# Antibody Fv mutations against the Hydrid cluster protein-associated redox disulfide domain

The target was the Hydrid cluster protein-associated redox disulfide domain from Eubacteriales, and the binder was an antibody Fv with a heavy chain (HC) and a light chain (LC), each numbered sequentially from its first residue.

Target sequence: MKKIDKHMTVTEILAVDPIIANILSGQGMNCLFCGAAVNETLEEACLVHGIEGERIDLLVAQINDFLGVPEGAEDTCI

Starting design, HC then LC: VH: QVQLQQSGSEMARPGASVKLPCKASGDSFDYSLLHWVKQRHGHGPEWIGNIVPGPGFTNYAEKFKNKVTLTVDRSSRTVYMHLSRLTSEDSAVYYCTRNGNYPGLEYWGQGTSLTVSS VL: DILMTQTPLSLPVSLGDQASISCRSSQNLLESNGNSYLEWYLQRPGQSPKLLIYKASNRASGVPDRFSGSGSGTDFTLKISRVEAEDLGIYYCFQNSYGPFTFGGGTKLEIK

The predicted pose of the binder on its target:
């Protein structure tokens, strides 16, 4: 179970999968690489960079879709 | 070693579309962050957008949102930049580029020279 | 969009001179981690840009130590301690903190 949500801290999220650092860097959130925002949530970091509302939820959904659905694995819902 | 291979020259007519390839070699294609840059002759470079090829995450400069679409073919390790509704203003060199192990665009393709003419 | 302003537009030099190029951003690039994600590139005629400096002051791999970057926030400087012929070309600063990422207008380093 490798899902993230916007209320998790940046440190927690980056521990889930290193690809997330690259996804966030594409948005301009370079400060997320260095661990300086240990207590900052993803939502708070996004707001600093002008990413808010539905855009945060879309980002989270897209990350979770990438992380949570192995290709060719089970197709049944839980 | 990271290498980015682009086509050397592309030609198109006004109003057409073109699809510019950037083939990446080396490790971590799915986990890389590839950028595209436009440079008109005699002008400075402009950032177009980027993509993380694995998940297909894209970002675009507002100026290019209605002009450019980035797509990926993961099996061939190729990112494509699709340019639509071409005009003479789209004639430029287009670079693909990515970071290495630190911020900064360490690796650059040789650039594709696009000529849009009637 | 963050505007990156370079000065001078053209910098004529003799080989062996020290050169200094300025880049000013329209907004503060200093992030909460203490870094400014400001980069310097050299583009020689007919070539792709080449990364010289990242995070304002860090030399990229293989870049000679005669290149140094400094500054933070809004004001940044690239210095070349002794200009060589291979250093001639156009220098660009670039910020990648706040989308859309933006280049400066360029500074041409050329022989007097």
């Amino acid at each position: 179970m490798k899902k993230i949500d916007k209320h998790m801290t940046v440190t927690e999220i980056l521990a889930v999968d290193p690809i997330i650092a690259n996804i966030l860097s594409g948005q301009g959130m370079n400060c997320l690489f260095c661990g300086a925002a240990v207590n900052e949530t993803l939502e708070e970091a996004c707001l600093v960079h002008g990413i808010e509302g539905e855009r945060i939820d879309l980002l989270v959904a897209q990350i979770n879709d990438f992380l949570g659905v192995p290709e060719g694995a089970e197709d049944t819902c839980i | 070693q990271v290498q980015l291979q682009q086509s050397g020259s592309e030609m198109a007519r006004p109003g057409a579309s073109v699809k510019l390839p950037c083939k990446a070699s080396g490790d971590s294609f799915d986990y890389s962050l590839l950028h595209w840059v436009k440079q008109r002759h005699g002008h400075g470079p402009e950032w177009i957008g980027n993509i993380v090829p694995g998940p297909g995450f894209t970002n675009y400069a507002e100026k290019f949102k209605n002009k450019v679409t980035l797509t990926v073919d993961r099996s061939s390790r190729t990112v494509y930049m699709h340019l639509s509704r071409l005009t003479s203003e789209d004639s430029a060199v287009y670079y693909c580029t990515r970071n290495g192990n630190y911020p900064g665009l360490e690796y650059w393709g040789q650039g594709t020279s696009l000529t849009v003419s009637s | 969009d963050i505007l990156m302003t370079q000065t001078p537009l053209s910098l004529p030099v003799s080989l062996g001179d020290q050169a200094s190029i300025s880049c000013r951003s329209s907004q503060n690039l200093l992030e909460s981690n203490g870094n400014s994600y400001l980069e310097w590139y050299l583009q020689r005629p007919g070539q792709s840009p080449k990364l010289l400096i990242y995070k304002a002051s860090n030399r990229a791999s293989g870049v000679p130590d005669r290149f140094s970057g400094s500054g933070s926030g809004t004001d940044f400087t690239l210095k070349i301690s002794r200009v060589e012929a291979e250093d001639l070309g156009i220098y660009y600063c670039f910020q990648n903190s706040y989308g859309p990422f933006t280049f400066g207008g360029g500074t041409k380093l050329e022989i007097k």

All structures and effects reported here were computed, with each effect judged from the predicted binding interface; none was measured.

## Round 1: HC V52F / LC N96D / LC S97Q

Against the starting design, this triple mutation was predicted to diminish binding, and the start remained the current lead. HC Val52, in CDR-H2, had packed against target Ile19, Asn22 and Ile23. In CDR-L3, LC Asn96 had bonded to target Asn30 through both its backbone and its side chain, while LC Ser97 only grazed the target. The mutant was not placed confidently, so its new contacts are unknown. The larger Phe52 may have been harder to fit than Val, but the round could not separate the three changes.

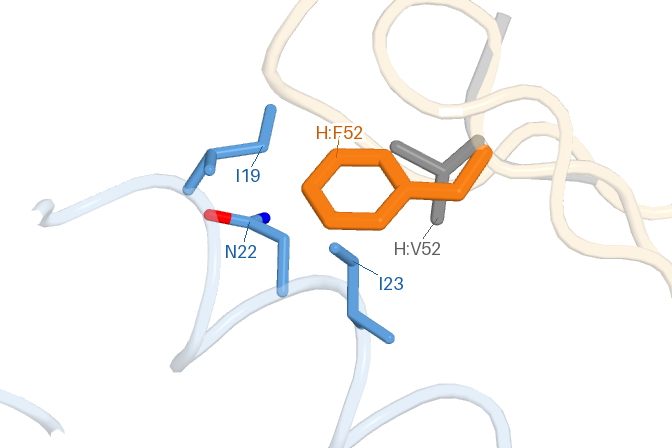
Close-up of HC V52F laid onto the earlier design's pose, with the old side chain gray, the new one orange and target residues Ile19, Asn22 and Ile23 blue. The close-ups each come from a single predicted structure, whose polar contacts are dashed; the discussion ignores those that don't recur across predictions.

## Round 2: HC L33F / HC F57Y / HC N59G

Predicted affinity was far lower, and the starting design was kept. HC Leu33, in CDR-H1, had packed on target Ser25 and Gly26. In CDR-H2, HC Phe57 had covered target Ile23, Gln62 and Ile63, and the side chain of HC Asn59 had hydrogen-bonded to target Gln27 and to the backbone of target Gly26. Gly has no side chain with which to make those last bonds, a likely contributor to the loss. The model gave no reliable placement for the mutant, and the share owed to each mutation stayed unresolved.

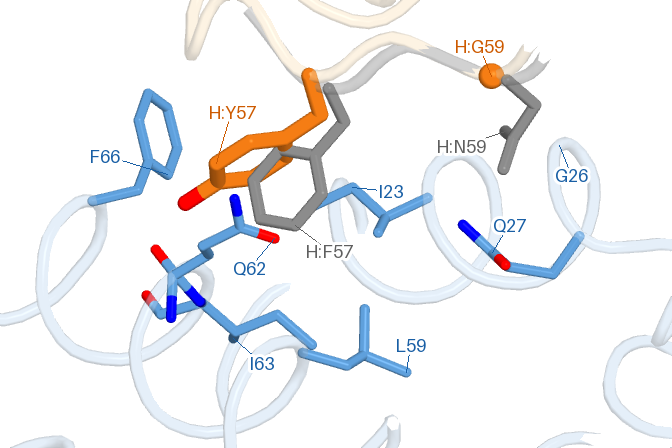
Close-up of HC F57Y and HC N59G laid onto the earlier design's pose, with target residues including Ile23, Gly26, Gln27, Gln62 and Ile63.

## Round 3: LC Y98I

This single mutation was computed to be unfavorable, so the lead did not change. LC Tyr98 sits in CDR-L3, where its ring had packed on target His49. Ile is smaller and not aromatic, so it probably offered His49 a poorer partner. The position of the mutant was too uncertain to show what, if anything, replaced that contact.

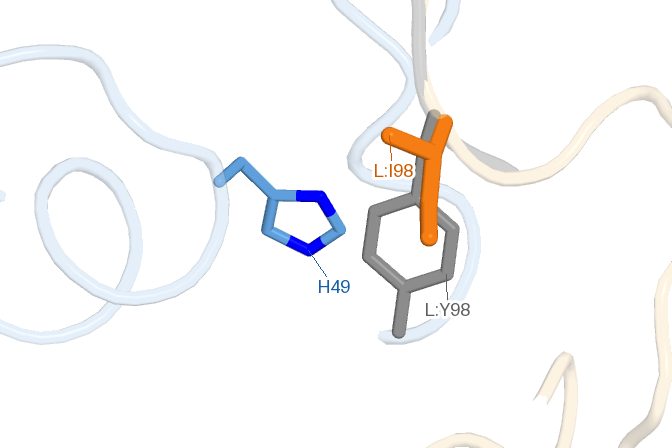
Close-up of LC Y98I laid onto the earlier design's pose, with target residue His49.

## Round 4: HC S32L / LC Y37F / LC Y98I

Predicted binding was stronger, and all three mutations were carried into the current lead. HC residue 32, in CDR-H1, made only marginal contact with target Asn22 both as Ser and as Leu. In CDR-L1, LC Tyr37 had packed on target Asn30 and bonded to its backbone through the side chain; Phe37 kept the packing without that bond. LC Ile98 made no steady contact with the target. LC Glu31 and LC Asn33 also lost their contacts around target Cys31.

The listed contacts therefore do not explain the gain. LC Y98I had been unfavorable alone in the starting design, which suggests that the benefit depended on its companions, though neither was tested separately.

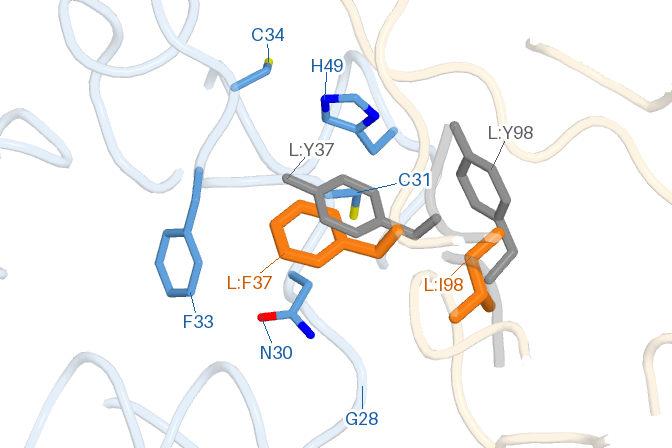
Close-up of LC Y37F and LC Y98I, with target residues including Asn30, Cys31, Phe33 and His49.

## Round 5: HC P55V / HC F57W / LC E31I

This combination was predicted to be strongly deleterious and was not carried forward. In CDR-H2, HC Pro55 packed on target Ile19, Ile23 and Phe66, beside the surface that HC Phe57 covered at target Ile23, Gln62 and Ile63. LC Glu31, in CDR-L1, lay only at the fringe of target Cys31 and His49. No dependable pose emerged for the mutant. Changing the size of two packing residues at once may have upset their fit, but the result cannot be assigned to either one, or to LC E31I.

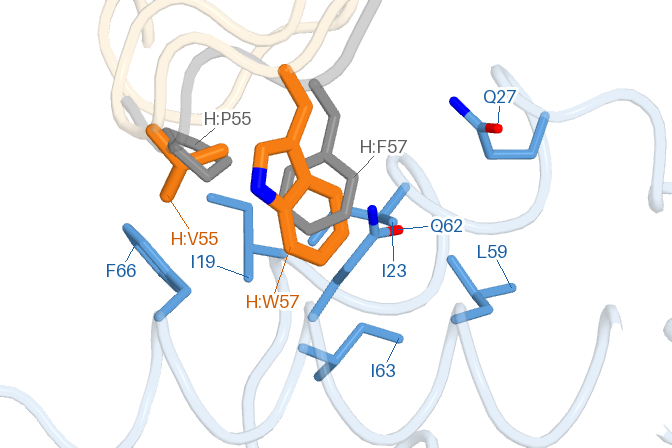
Close-up of HC P55V and HC F57W laid onto the earlier design's pose, with target residues including Ile19, Ile23, Gln62, Ile63 and Phe66.

## Round 6: HC P55L / LC F37G

Predicted affinity dropped sharply, and the current lead stayed in place. HC Pro55 was again the CDR-H2 residue packed on target Ile19, Ile23 and Phe66. LC Phe37, introduced in round 4, packed on target Asn30 from CDR-L1. Gly removed that aromatic side chain entirely, which plausibly cost the packing on Asn30. Leu55 was still hydrophobic, yet its contacts could not be judged because the mutant was not confidently positioned, and the two effects remained entangled.

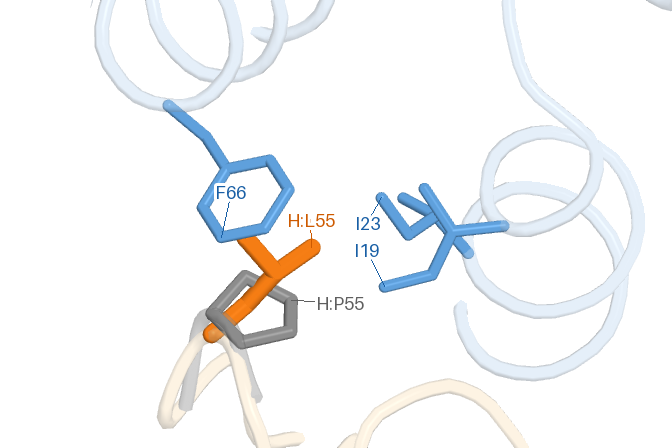
Close-up of HC P55L laid onto the earlier design's pose, with target residues Ile19, Ile23 and Phe66.

## Round 7: HC V52F / LC E31F

The pair was computed to be highly unfavorable, leaving the lead unchanged. HC Val52 packed on target Ile19, Asn22 and Ile23 from CDR-H2, whereas LC Glu31 in CDR-L1 made only slight contact with target Cys31 and His49. As in round 1, Phe52 came with another mutation and gave no trustworthy pose. Its extra bulk is a possible cause in both rounds, but not an isolated one.

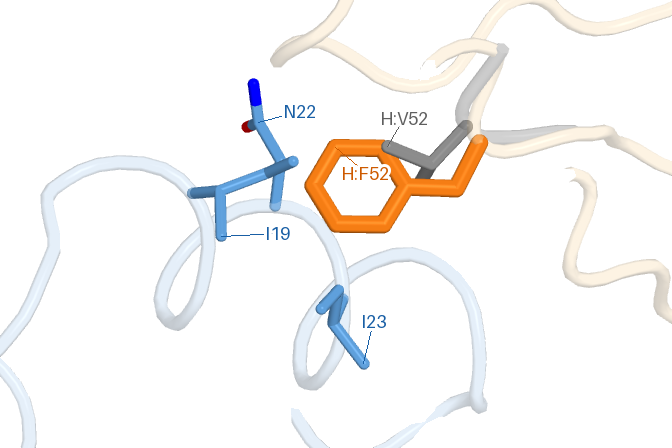
Close-up of HC V52F laid onto the earlier design's pose, with target residues Ile19, Asn22 and Ile23.

## Round 8: LC S97Y

This single mutation was predicted to be beneficial and became part of the current lead. In CDR-L3, LC Ser97 had merely skimmed target Gly28. Tyr97 packed on target Cys31, and its backbone formed hydrogen bonds with the backbone of target Asn30 and Cys31. Nearby, LC Ile98 now packed on target Cys31, and LC Gly99 gained a backbone bond with target Gly28. The larger aromatic side chain probably helped by supplying packing surface that Ser lacked.

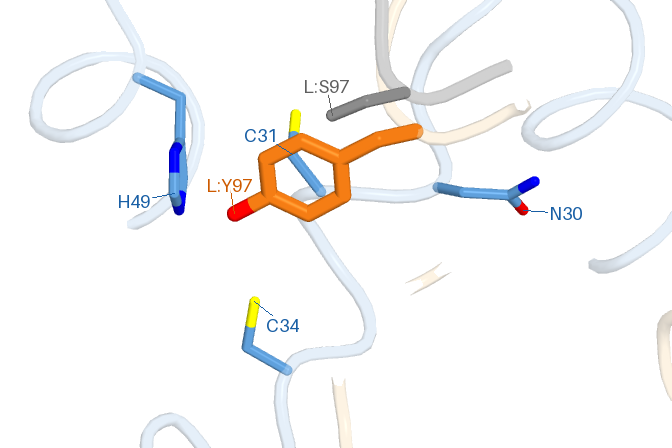
Close-up of LC S97Y, with target residues Asn30, Cys31, Cys34 and His49.

## Round 9: LC N96D

Tested alone, this mutation was predicted to be essentially neutral, and the current lead was retained. LC Asn96, in CDR-L3, held target Asn30 through a backbone hydrogen bond, and Asp96 made the same bond. Since the backbone carried the contact, the added negative charge probably mattered little here.

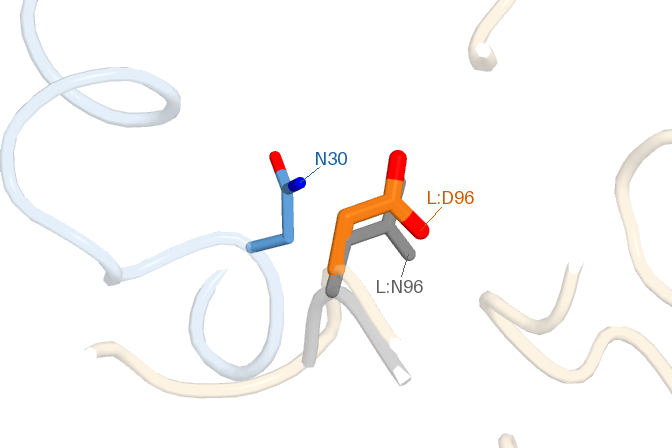
Close-up of LC N96D, with target residue Asn30.

## Round 10: HC P55M

Predicted binding was far weaker, and the mutation was dropped. HC Pro55 packed on target Ile19, Ile23 and Phe66 from CDR-H2. This time it was changed alone, so the loss belonged to the Pro-to-Met substitution. Met is hydrophobic too, which suggests that greasiness was not enough and that the compact, rigid Pro suited this site better. The mutant's own contacts could not be read with confidence.

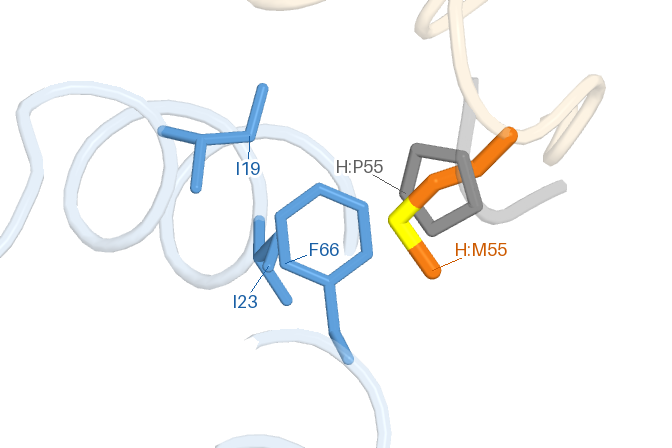
Close-up of HC P55M, with target residues Ile19, Ile23 and Phe66.

## Round 11: LC N96A / LC I98H

This pair was predicted to diminish binding severely, and the lead was unaltered. Both residues sit in CDR-L3: LC Asn96 made a backbone bond to target Asn30, and LC Ile98 packed on target Cys31. His is more polar than Ile and may have been less suited to that packing. The mutant lacked a confident placement, however, and the pair was not split.

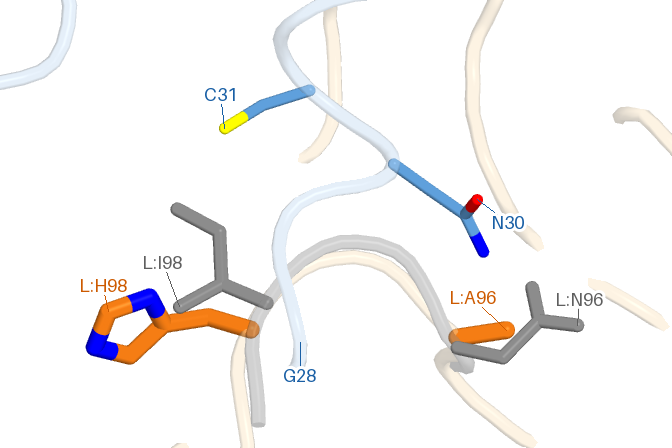
Close-up of LC N96A and LC I98H laid onto the earlier design's pose, with target residues Gly28, Asn30 and Cys31.

## Round 12: HC Y31F / HC F57W

The computed effect was strongly deleterious, so neither mutation was kept. HC Tyr31, in CDR-H1, hydrogen-bonded to target Asp17, packed on target Pro18 and Ile19, and made a backbone bond to target Asn22. HC Phe57, in CDR-H2, packed on target Ile23, Leu59, Gln62 and Ile63. Phe31 lacks the Tyr hydroxyl and so could not preserve its side-chain bond to Asp17, one plausible source of loss. Trp57 may have contributed as well; no reliable mutant pose was available to decide.

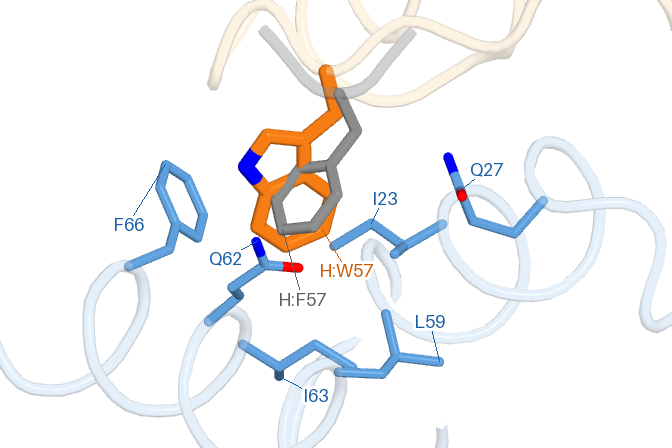
Close-up of HC F57W laid onto the earlier design's pose, with target residues including Ile23, Leu59, Gln62 and Ile63.

## Round 13: HC Y31L / LC F101N

Predicted affinity was again much lower, and the current lead stood. HC Tyr31 had the same CDR-H1 contacts with target Asp17, Pro18, Ile19 and Asn22, while LC Phe101 packed on target Gly28 from CDR-L3. Leu31 offered neither a hydroxyl nor an aromatic ring, and Asn101 replaced a hydrophobic ring with a polar group. Either change could have hurt, but the uncertain pose and the pairing prevented a firm assignment.

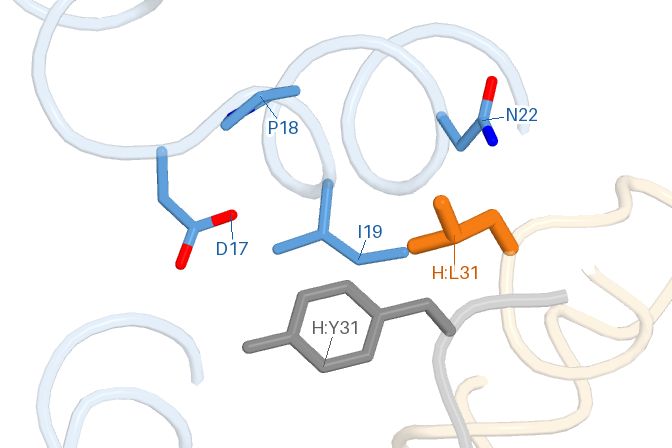
Close-up of HC Y31L, with target residues Asp17, Pro18, Ile19 and Asn22.

## Round 14: HC S28N / LC Q27L

The two mutations together were predicted to boost binding, and both entered the current lead. HC residue 28 in CDR-H1 and LC residue 27 in CDR-L1 had no steady target contact before or after. Elsewhere, HC Tyr31 added packing on target Asp17, while LC Glu31 lost packing on target Cys34. These small shifts do not clearly explain the improvement, nor do they show which mutation mattered.

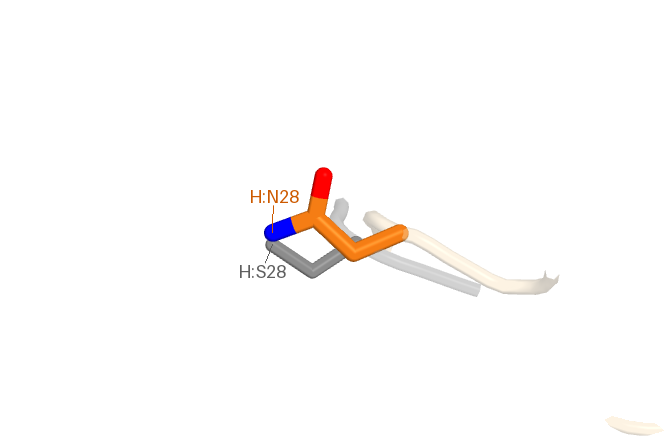
Close-up of HC S28N, with no target residue close enough to be drawn.

## Round 15: LC S32L / LC Y97L

This pair was computed to be far less favorable than the lead, which was retained. LC Ser32, in CDR-L1, just reached target Gly35. LC Tyr97, gained in round 8, packed on target Cys31 and shared backbone bonds with target Asn30 and Cys31. Leu97 would have kept a hydrophobic side chain but not the aromatic ring, a possible reason for the decline. The mutant's placement was unclear, and LC S32L may also have played a part.

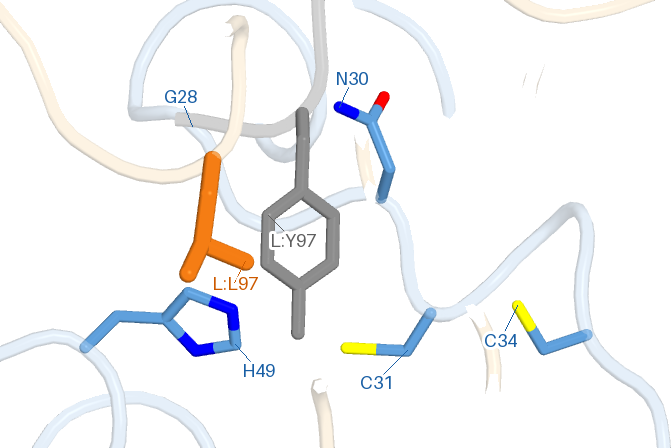
Close-up of LC Y97L, with target residues including Asn30, Cys31 and Cys34.

## Round 16: HC D30T / LC N96D

Predicted binding was stronger, and both mutations were accepted. HC residue 30, in CDR-H1, made only faint contact with target Ile19 as either Asp or Thr. LC residue 96 again kept its backbone bond to target Asn30. HC Tyr31 lost its packing on target Asp17, and HC Phe57 lost its packing on target Leu59, so the contacts do not account for the gain. Because LC N96D had been neutral alone in an earlier lead, HC D30T or the combination is the likelier source.

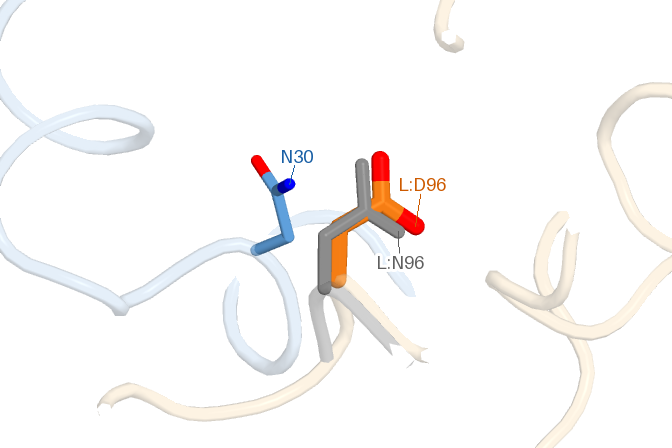
Close-up of LC N96D, with target residue Asn30.

## Final design

The lead after round 16 was the best design overall, with predicted binding far stronger than at the start. Confidence in its modelled interface was moderate.

Final design, HC then LC: VH: QVQLQQSGSEMARPGASVKLPCKASGDNFTYLLLHWVKQRHGHGPEWIGNIVPGPGFTNYAEKFKNKVTLTVDRSSRTVYMHLSRLTSEDSAVYYCTRNGNYPGLEYWGQGTSLTVSS VL: DILMTQTPLSLPVSLGDQASISCRSSLNLLESNGNSFLEWYLQRPGQSPKLLIYKASNRASGVPDRFSGSGSGTDFTLKISRVEAEDLGIYYCFQDYIGPFTFGGGTKLEIK

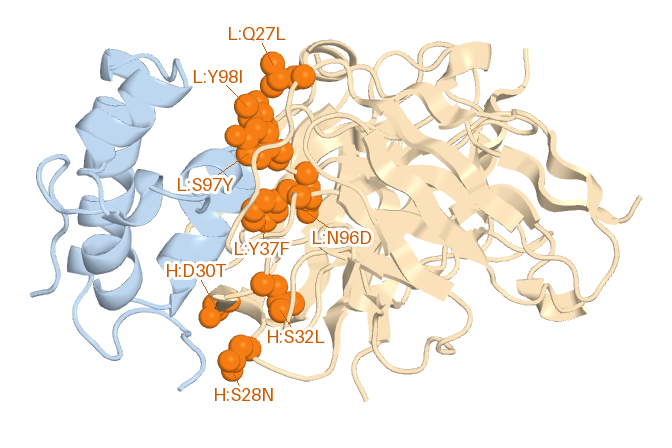
The whole final complex, with the target pale blue, the binder pale orange and the side chains that differ from the start shown as orange spheres.

## What this target wants from a binder

The predictions favor a compact hydrophobic CDR-H2 surface against target Ile19, Ile23, Gln62, Ile63 and Phe66. HC Pro55 is the best-supported choice: Met was strongly unfavorable alone, and Val and Leu failed in combinations. Keeping HC Val52 and Phe57 is also favored, although their replacements were never tested alone. Polar side chains at HC Asn50 and Asn59 suit the exposed backbone of target Gly26; Gly at position 59 is best avoided, with the caution that it was tried only alongside other changes.

In CDR-H1, HC Tyr31 combines a bond to target Asp17 with packing on Pro18 and Ile19. Phe and Leu both accompanied large losses, but always with a second mutation.

On the light chain, Tyr97 is the clearest gain, joining aromatic packing on target Cys31 to backbone bonds along Asn30 and Cys31. Position 96 works mainly through its backbone and tolerates Asp. An aromatic residue at 37 and Phe101 appear worth keeping, though their losses were not isolated. Ile98 fits the final setting but was unfavorable alone in the starting design, so its value depends on context. The gains from mutations with little or no target contact remain unexplained, and are better treated as combinations to retest than as general rules.